# Fitting an antibody to a BLUF domain protein

A histidine, its ring able both to hydrogen-bond and to pack against aromatic side chains, sits on a strand in this site on a BLUF domain-containing protein from Comamonadaceae. The binder, an antibody Fv, covers that strand and parts of nearby helices. Every structure and outcome here is computed, and none comes from a binding measurement.

Target sequence: MAYARWIFKGSLVDEYGMALPPVVQAAYGSGYGEDLYGITLFANGHVMQMLEGDNTALQTAARKLRDMSKLFGMEPLLHEPIEVPATKTVSVGLSRYVDLISEHLPPNVQVFNLCEEEICQRTEPGAARDLLLGFI

Starting design: VH: QVQLQESGPGLVKPSQTLSLTCSFSGFSLSLGLSWFGWIRQPSGKGLEWLAHIDYNGDTYYNPSLKSRLTISKDTSKNQVSLKITSVTAADTAVYFCAHSYASGPVFFYWGQGTLVTVSS VL: DIQMTQSTSSLSASVGDRVTITCRASQSIDAFLNWYQQKPGKAVKLLIYYGDFLNSGVPSRFSGSGSGTDYTLTISSLQQEDFATYFCQQNYTPPPTFGQGTKLEIK

A model of the two together, with the target as the first chain:
Amino acid sequence: MAYARWIFKGSLVDEYGMALPPVVQAAYGSGYGEDLYGITLFANGHVMQMLEGDNTALQTAARKLRDMSKLFGMEPLLHEPIEVPATKTVSVGLSRYVDLISEHLPPNVQVFNLCEEEICQRTEPGAARDLLLGFI
Amino acid sequence: QVQLQESGPGLVKPSQTLSLTCSFSGFSLSLGLSWFGWIRQPSGKGLEWLAHIDYNGDTYYNPSLKSRLTISKDTSKNQVSLKITSVTAADTAVYFCAHSYASGPVFFYWGQGTLVTVSS
Amino acid sequence: DIQMTQSTSSLSASVGDRVTITCRASQSIDAFLNWYQQKPGKAVKLLIYYGDFLNSGVPSRFSGSGSGTDYTLTISSLQQEDFATYFCQQNYTPPPTFGQGTKLEIK
């Protein structure tokens, strides 16, 4: 019955990000039912994901991500109960191959150029923002 | 590789202040946000969380003990310290320092512990 | 405060046995439940976090399960090095609290 936030970092087997769309889908779902929201950052084969939403849905997504063969080196950075999700959106921050990767993401996913301003616009001050800014 | 080592006085007399230091190494400050905590264990008993300090320097204390506890961090020396005032025999325990990432507290790394005995 | 109860203080088992250690929270903790292994004179080791996530370097014979208030740690085939005390700990609501421990003794 509680909401939660989970942030982890990891690596994709493909440094160009062709494995990123399935990772985004596993994390945030298809948009049906009790989906999760948050931010995925990708650069140079490295990924950081923030997931927010219903804790039951979050546990399911976390298990899917753990079991993905193309995502490795998963390390949790933040895992906490929250009162309410900070955002009701799914967004993806990219440094390269923006057009190519965007073609394979659902249209409701917001794609942005990875920079400090864009992260700050999508987050509130606190540990979660500081972790995401550390990715840059 | 993350390493933590506790240092303490071994023996402290009742009513004195117990001071503990945890030295840590093997962290990349640019890759994550670190929380450090102190946990104690009386002989043959369970674990009791005492305090932790987050990456911003904000402090959190066990409510049953908070009037006697002070945790601090010196990032220039890679040290975290704990003070416990007005000790009694009930404070005799092995004291551990531990590390967590930004989410508190899941304790990923622990020191080996240091025994503190409170005795006249 | 959330009380964590490990109803069994000591277990005896043989190498190769499947061992289950239980932990109950005084209220629902939504899988914010961690398992630790303690051996005398050694640093405590995190085995499992978030209910069923295996920490890096922990053998796959260790697993976690449970939800709500009831959680278990399972060792699928007990090894000689698994002689230790096992603690659960919740990180759902401050203060973080631990179970009193279950000592596993190998026959």
């Amino acid at each position: 019955m509680a909401y939660a936030r989970w942030i982890f970092k990891g690596s994709l087997v493909d440094e160009y990000g062709m494995a990123l769309p399935p990772v985004v889908q596993a994390a945030y779902g298809s948009g049906y039912g009790e989906d999760l929201y948050g931010i995925t950052l990708f650069a140079n084969g490295h990924v950081m994901q923030m997931l927010e939403g219903d804790n039951t849905a979050l546990q399911t997504a976390a298990r899917k991500l753990r079991d993905m063969s193309k995502l490795f080196g998963m390390e949790p950075l933040l895992h906490e109960p929250i009162e309410v999700p900070a955002t009701k959106t799914v967004s993806v921050g990219l440094s390269r191959y923006v057009d190519l990767i965007s073609e394979h993401l659902p249209p409701n996913v917001q794609v942005f150029n990875l920079c400090e301003e864009e992260i700050c616009q999508r987050t509130e001050p606190g540990a979660a923002r500081d972790l995401l800014l550390g990715f840059i | 590789q993350v390493q933590l080592q506790e240092s303490g006085p071994g023996l402290v007399k009742p009513s004195q202040t117990l001071s503990l230091t945890c030295s840590f190494s093997g962290f990349s400050l640019s890759l994550g946000l670190s929380w450090f905590g102190w946990i104690r264990q009386p002989s043959g008993k369970g674990l009791e969380w005492l305090a932790h300090i987050d990456y911003n320097g904000d402090t959190y204390y066990n409510p049953s003990l908070k009037s006697r506890l002070t945790i601090s961090k010196d990032t220039s020396k890679n040290q975290v310290s704990l003070k416990i005032t007005s000790v009694t025999a009930a404070d005799t325990a092995v004291y551990f320092c531990a590390h967590s990432y930004a989410s508190g507290p899941v304790f990923f790394y622990w020191g080996q512990g240091t025994l503190v005995t409170v005795s006249s | 405060d959330i009380q964590m109860t490990q109803s069994t203080s000591s277990l005896s088992a043989s190498v190769g046995d499947r061992v289950t250690i239980t932990c109950r929270a005084s209220q629902s903790i939504d899988a914010f439940l961690n398992w630790y292994q303690q051996k005398p004179g050694k640093a405590v080791k995190l085995l499992i976090y978030y209910g069923d996530f295996l920490n890096s370097g922990v053998p796959s014979r260790f697993s976690g399960s449970g939800s709500g208030t009831d959680y278990t740690l399972t060792i699928s085939s007990l090894q000689q090095e698994d002689f230790a005390t096992y603690f659960c700990q919740q990180n759902y609501t401050p203060p973080p609290t631990f179970g009193q421990g279950t000592k596993l003794e190998i026959k």

Binder residues carry H: for the heavy chain or L: for the light chain and are numbered sequentially along each. Target residues have no prefix. Each mutant is made from, and compared with, the best design so far, called the template.

## The helices and the histidine's strand

L:Phe53 in CDR-L2 lies against Ala62, Arg63 and Arg66 on a target helix. What does L:F53M do?

The mutant is expected to be a much weaker binder, and the template stays. No reliable binding pose emerges. A flat, rigid ring probably covers the alanine and the arginine side chains better than flexible methionine can.

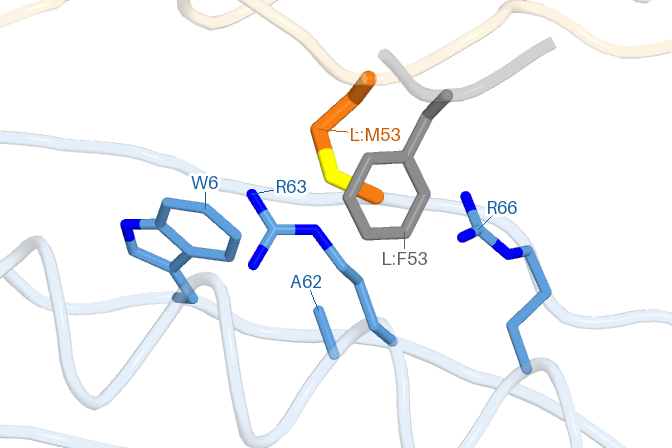
L:F53M, with the old side chain gray, the new one orange, and target residues Trp6, Ala62, Arg63 and Arg66 blue. Only one of the repeated predictions is pictured each time, with dashes for its possible hydrogen bonds; the description keeps to bonds found in a majority of the models.

In the same loop, L:Tyr50 hydrogen-bonds to Asn55 and His79 while packing against Leu58, Gln59 and His79. How does L:Y50R fare?

This substitution is expected to reduce affinity sharply, and the antibody cannot be placed with confidence. Arginine can donate hydrogen bonds, but its flexible, charged chain probably cannot reproduce tyrosine's fit between helix and strand.

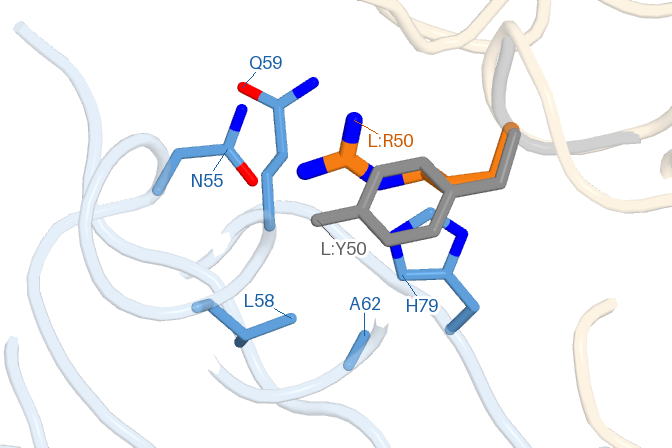
L:Y50R laid onto the template's pose, with Asn55, Leu58, Gln59 and His79.

L:Asn91 in CDR-L3 only grazes His79. What follows from L:N91W?

A much weaker binder is expected, so the mutant is set aside. Its pose is too uncertain to supply contacts. Tryptophan's broad double ring may be a poor shape for the space beside His79.

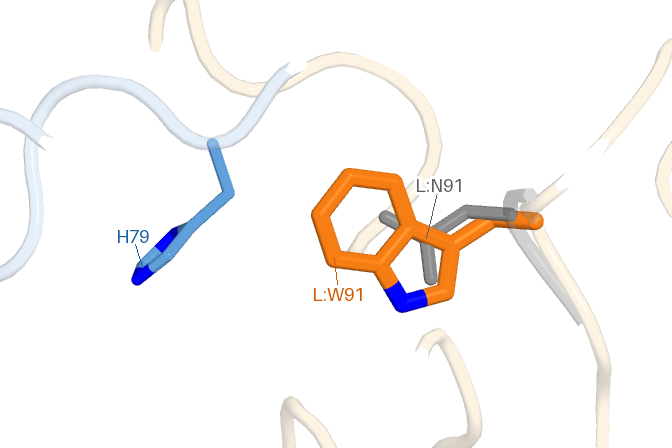
L:N91W beside His79.

On another helix, H:Tyr55 of CDR-H2 rests against Ala127 and Asp130, hydrogen-bonding to Asp130 and the Ala127 backbone. What is the effect of H:Y55V?

It is expected to reduce affinity greatly, leaving the starting design as the template. No dependable pose is found. Valine is short and lacks a hydroxyl, so it presumably gives up both the packing and the hydrogen bonds.

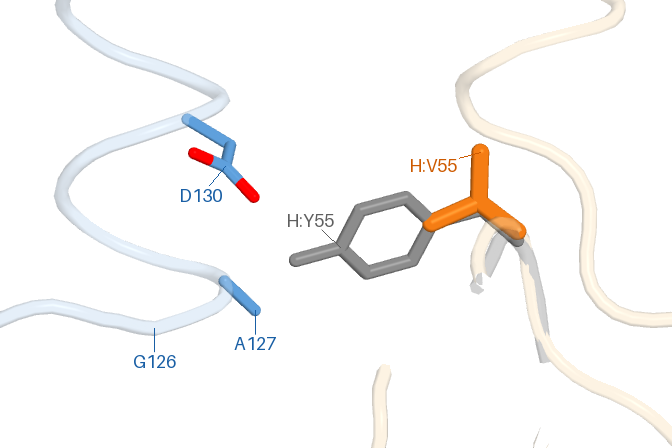
H:Y55V laid onto the template's pose, with Gly126, Ala127 and Asp130.

## Around His79 and Asn55

H:Gly104 in CDR-H3 makes no consistent contact with the target. What happens with H:G104T?

The mutant is expected to be a stronger binder and becomes the template. The threonine brushes His79 and Glu80. Such light contact explains little by itself, though a branched side chain in place of glycine may also steady the loop beside the strand.

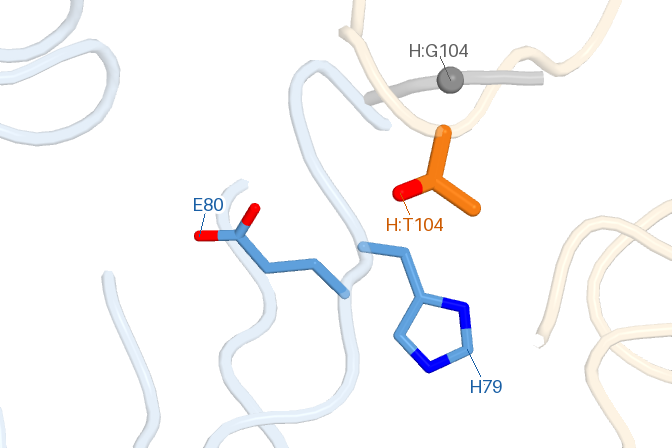
H:G104T beside His79 and Glu80.

L:Y50F removes just the hydroxyl from the tyrosine that bonds to Asn55 and His79 and lies against Leu58 and Gln59. How does the design respond?

The substitution is expected to reduce affinity severely and is dropped. Although the ring remains, the pose becomes uncertain. This suggests that the hydroxyl's hydrogen bonds help position the light chain.

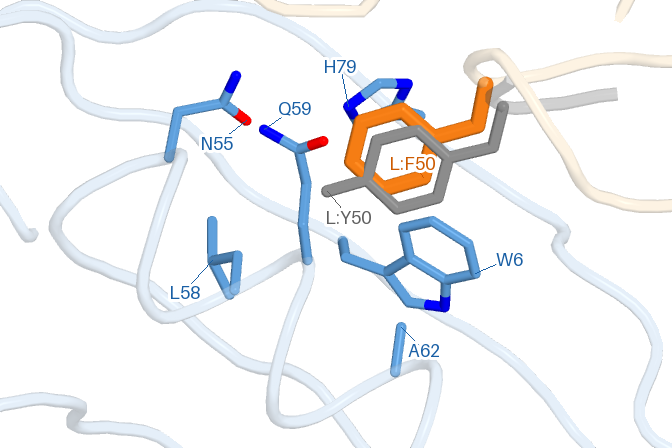
L:Y50F among Trp6, Asn55, Leu58, Gln59 and His79.

L:Asp30 in CDR-L1 hydrogen-bonds through its backbone to Asn55. What does L:D30N change?

It is expected to enhance affinity, and it joins H:G104T in the template. Asparagine makes the same backbone bond, so the contacts do not explain the gain. One possibility is that a neutral amide is easier than a charged carboxylate to shield from water here.

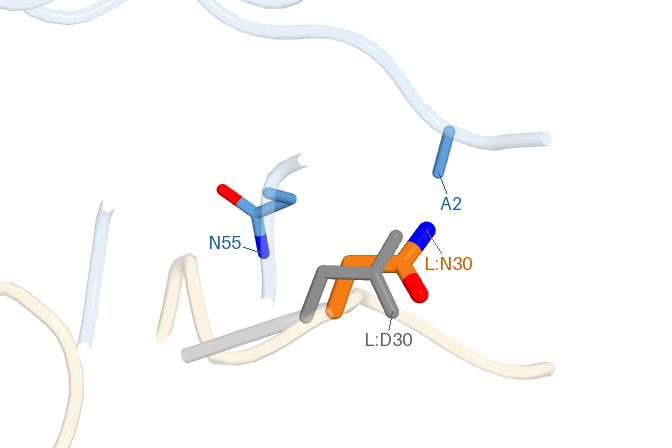
L:D30N near Ala2 and Asn55.

In this template, L:Tyr50 touches Trp6, Leu58, Gln59 and His79 and keeps its bonds to Asn55 and His79. What comes of L:Y50P?

The result is expected to be a far weaker binder, and tyrosine stays. The mutant has no well-defined pose. Proline offers neither an aromatic ring nor a hydroxyl, and its constrained backbone may also distort CDR-L2.

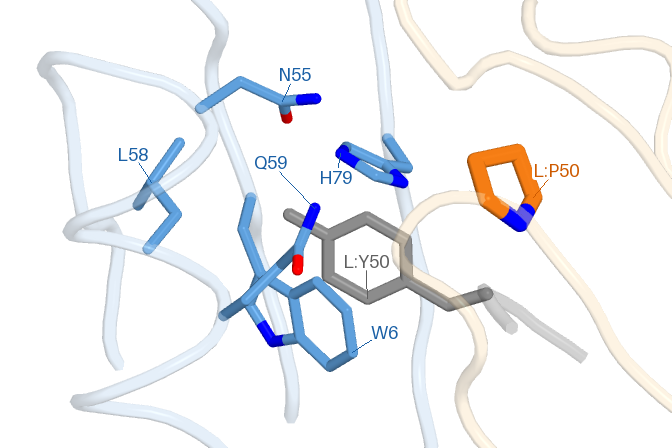
L:Y50P among Trp6, Asn55, Leu58, Gln59 and His79.

## The patches at Asp130, Pro76 and Lys9

H:Tyr55 still packs against and hydrogen-bonds to Ala127 and Asp130. How does H:Y55V behave in a template carrying H:G104T + L:D30N?

Again it is expected to reduce affinity greatly, and again no trustworthy pose results. The gains elsewhere apparently cannot replace tyrosine's hold on this helix.

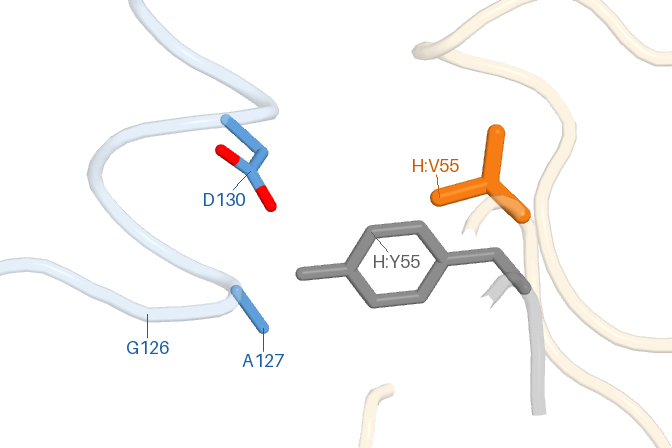
H:Y55V beside Gly126, Ala127 and Asp130.

L:Tyr49, a framework residue next to CDR-L2, leans on Trp6 and Pro76. Where does L:Y49K lead?

This mutant is expected to be a much weaker binder and is not kept. Its placement on the target is unresolved. Tryptophan and proline offer largely nonpolar rings, which probably suit an aromatic neighbour better than a charged lysine.

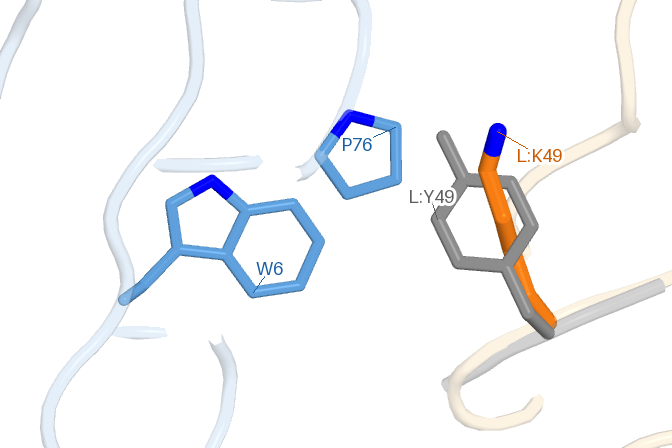
L:Y49K laid onto the template's pose, with Trp6 and Pro76.

H:Leu31 in CDR-H1 packs against Lys9 and Phe135. What is the result of H:L31A?

Affinity is expected to stay about the same, and the template keeps leucine. Alanine makes only glancing contact with Lys9 and Leu77. The leucine's packing therefore seems to add little: a visible contact need not be an important one.

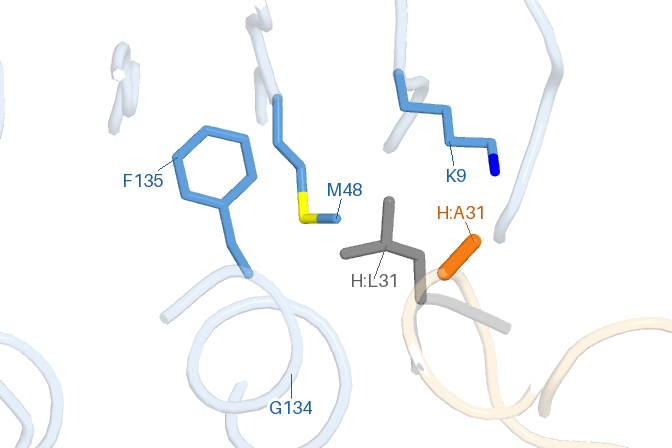
H:L31A with Lys9, Met48, Gly134 and Phe135.

## The His79 strand and the Arg66 helix

In the current template, L:Asn91 has no persistent target contact. What does L:N91Y do?

A stronger binder is expected, and the substitution enters the template. The tyrosine both packs against His79 and hydrogen-bonds to it. Since tryptophan fared badly here in the starting design, the benefit probably comes from a single ring with a well-placed hydroxyl rather than from bulk alone.

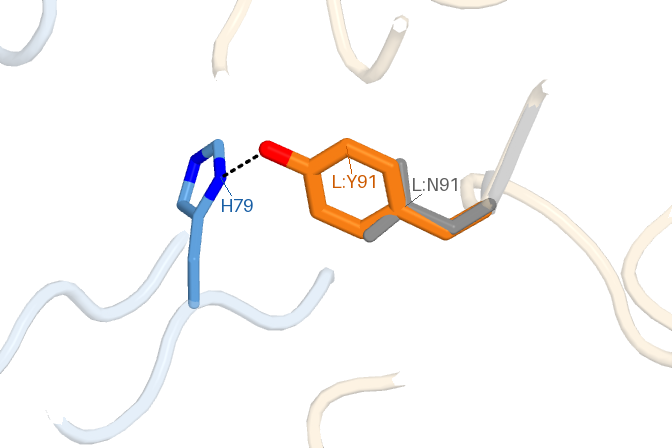
L:N91Y beside His79.

L:Phe53 still covers Ala62, Arg63 and Arg66. How does L:F53M fare alongside H:G104T + L:D30N + L:N91Y?

It is expected to reduce affinity, though less drastically than before, so phenylalanine stays. Methionine contacts Trp6, Ala62 and Arg66 but no longer packs against Arg63. The hydrogen bond from L:Tyr50 to His79 and the salt bridge from L:Asp52 to Arg66 also disappear. The ring may thus help hold its CDR-L2 neighbours in place.

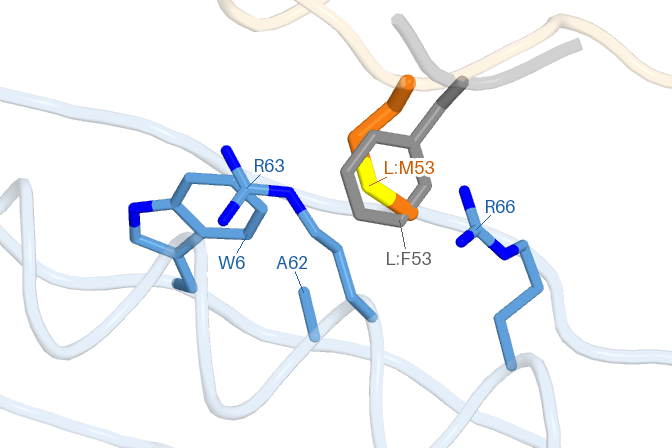
L:F53M with Trp6, Ala62, Arg63 and Arg66.

H:Thr104 now hydrogen-bonds to the backbone of His79. What happens when H:T104G restores glycine?

The mutant is expected to be a far weaker binder, and threonine is retained. Glycine has no lasting contact, and packing is also lost between H:Leu31 and Lys9 and between H:Tyr101 and Leu77. Threonine plausibly fastens CDR-H3 to the strand and so helps seat the heavy chain.

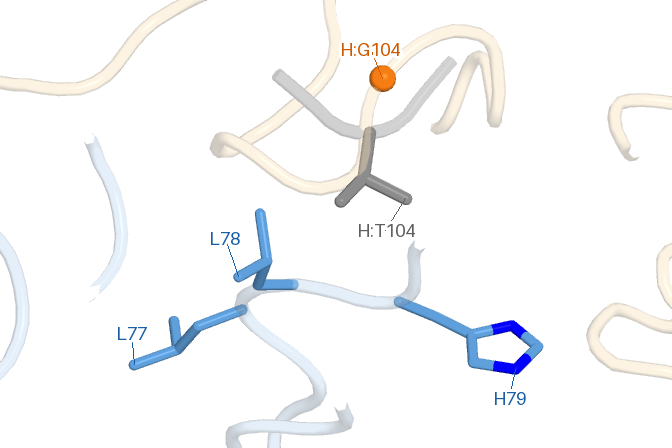
H:T104G beside Leu77, Leu78 and His79.

L:Tyr91 meets His79 with both ring packing and a hydrogen bond. What follows from L:Y91T?

This substitution is expected to reduce affinity steeply, leaving the template unchanged. Threonine makes no stable target contact, and a new backbone hydrogen bond from H:Ser30 to Lys9 does not compensate. Threonine has a hydroxyl too, but probably holds it too close to the backbone to reach His79.

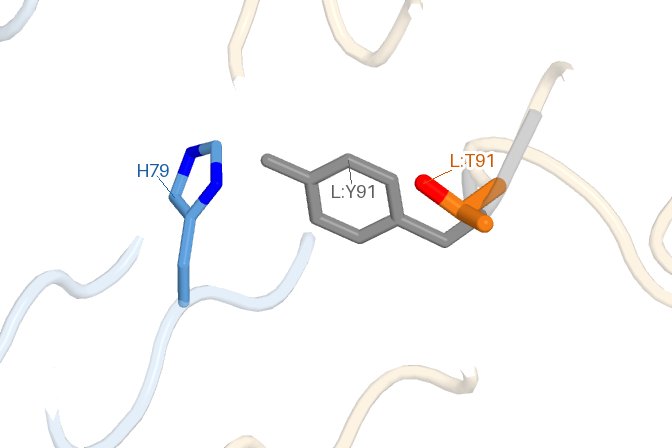
L:Y91T beside His79.

## The whole interface

The best design carries H:G104T + L:D30N + L:N91Y and is expected to be a much stronger binder than the starting design. Its interface is predicted with confidence.

Final design: VH: QVQLQESGPGLVKPSQTLSLTCSFSGFSLSLGLSWFGWIRQPSGKGLEWLAHIDYNGDTYYNPSLKSRLTISKDTSKNQVSLKITSVTAADTAVYFCAHSYASTPVFFYWGQGTLVTVSS VL: DIQMTQSTSSLSASVGDRVTITCRASQSINAFLNWYQQKPGKAVKLLIYYGDFLNSGVPSRFSGSGSGTDYTLTISSLQQEDFATYFCQQYYTPPPTFGQGTKLEIK

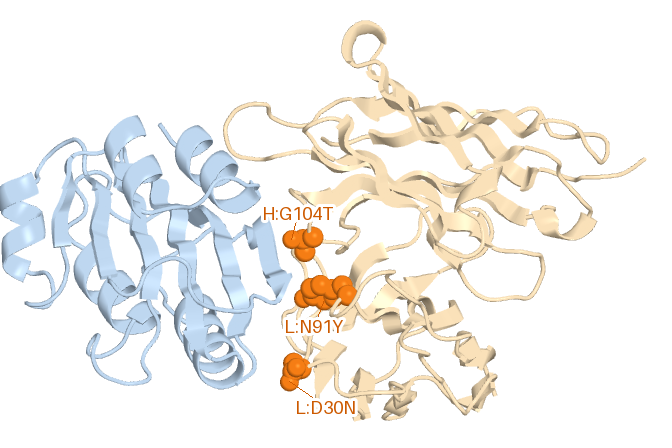
The final complex, with the target pale blue, the binder pale orange, and the side chains of H:G104T + L:D30N + L:N91Y as orange spheres.

The predictions favor a binder that surrounds His79 with rings and hydrogen bonds. Tyrosine at L:50 links it to Asn55, tyrosine at L:91 adds packing and another bond, and threonine at H:104 holds its backbone. L:Phe32 and L:Tyr92 also cover this strand, and L:Asp52 pairs with Arg63 and Arg66, although no substitution tests these three.

Around that centre, the predictions favor phenylalanine at L:53 against the Arg66 helix, tyrosine at L:49 on Pro76, and tyrosine at H:55 against Ala127 and Asp130. Neutral asparagine is preferred to aspartate at L:30, while H:31 accepts leucine or alanine. The changes to avoid, by these predictions, are trading the tested rings for flexible, charged or short side chains, removing the hydroxyl at L:50, placing tryptophan at L:91, and returning H:104 to glycine.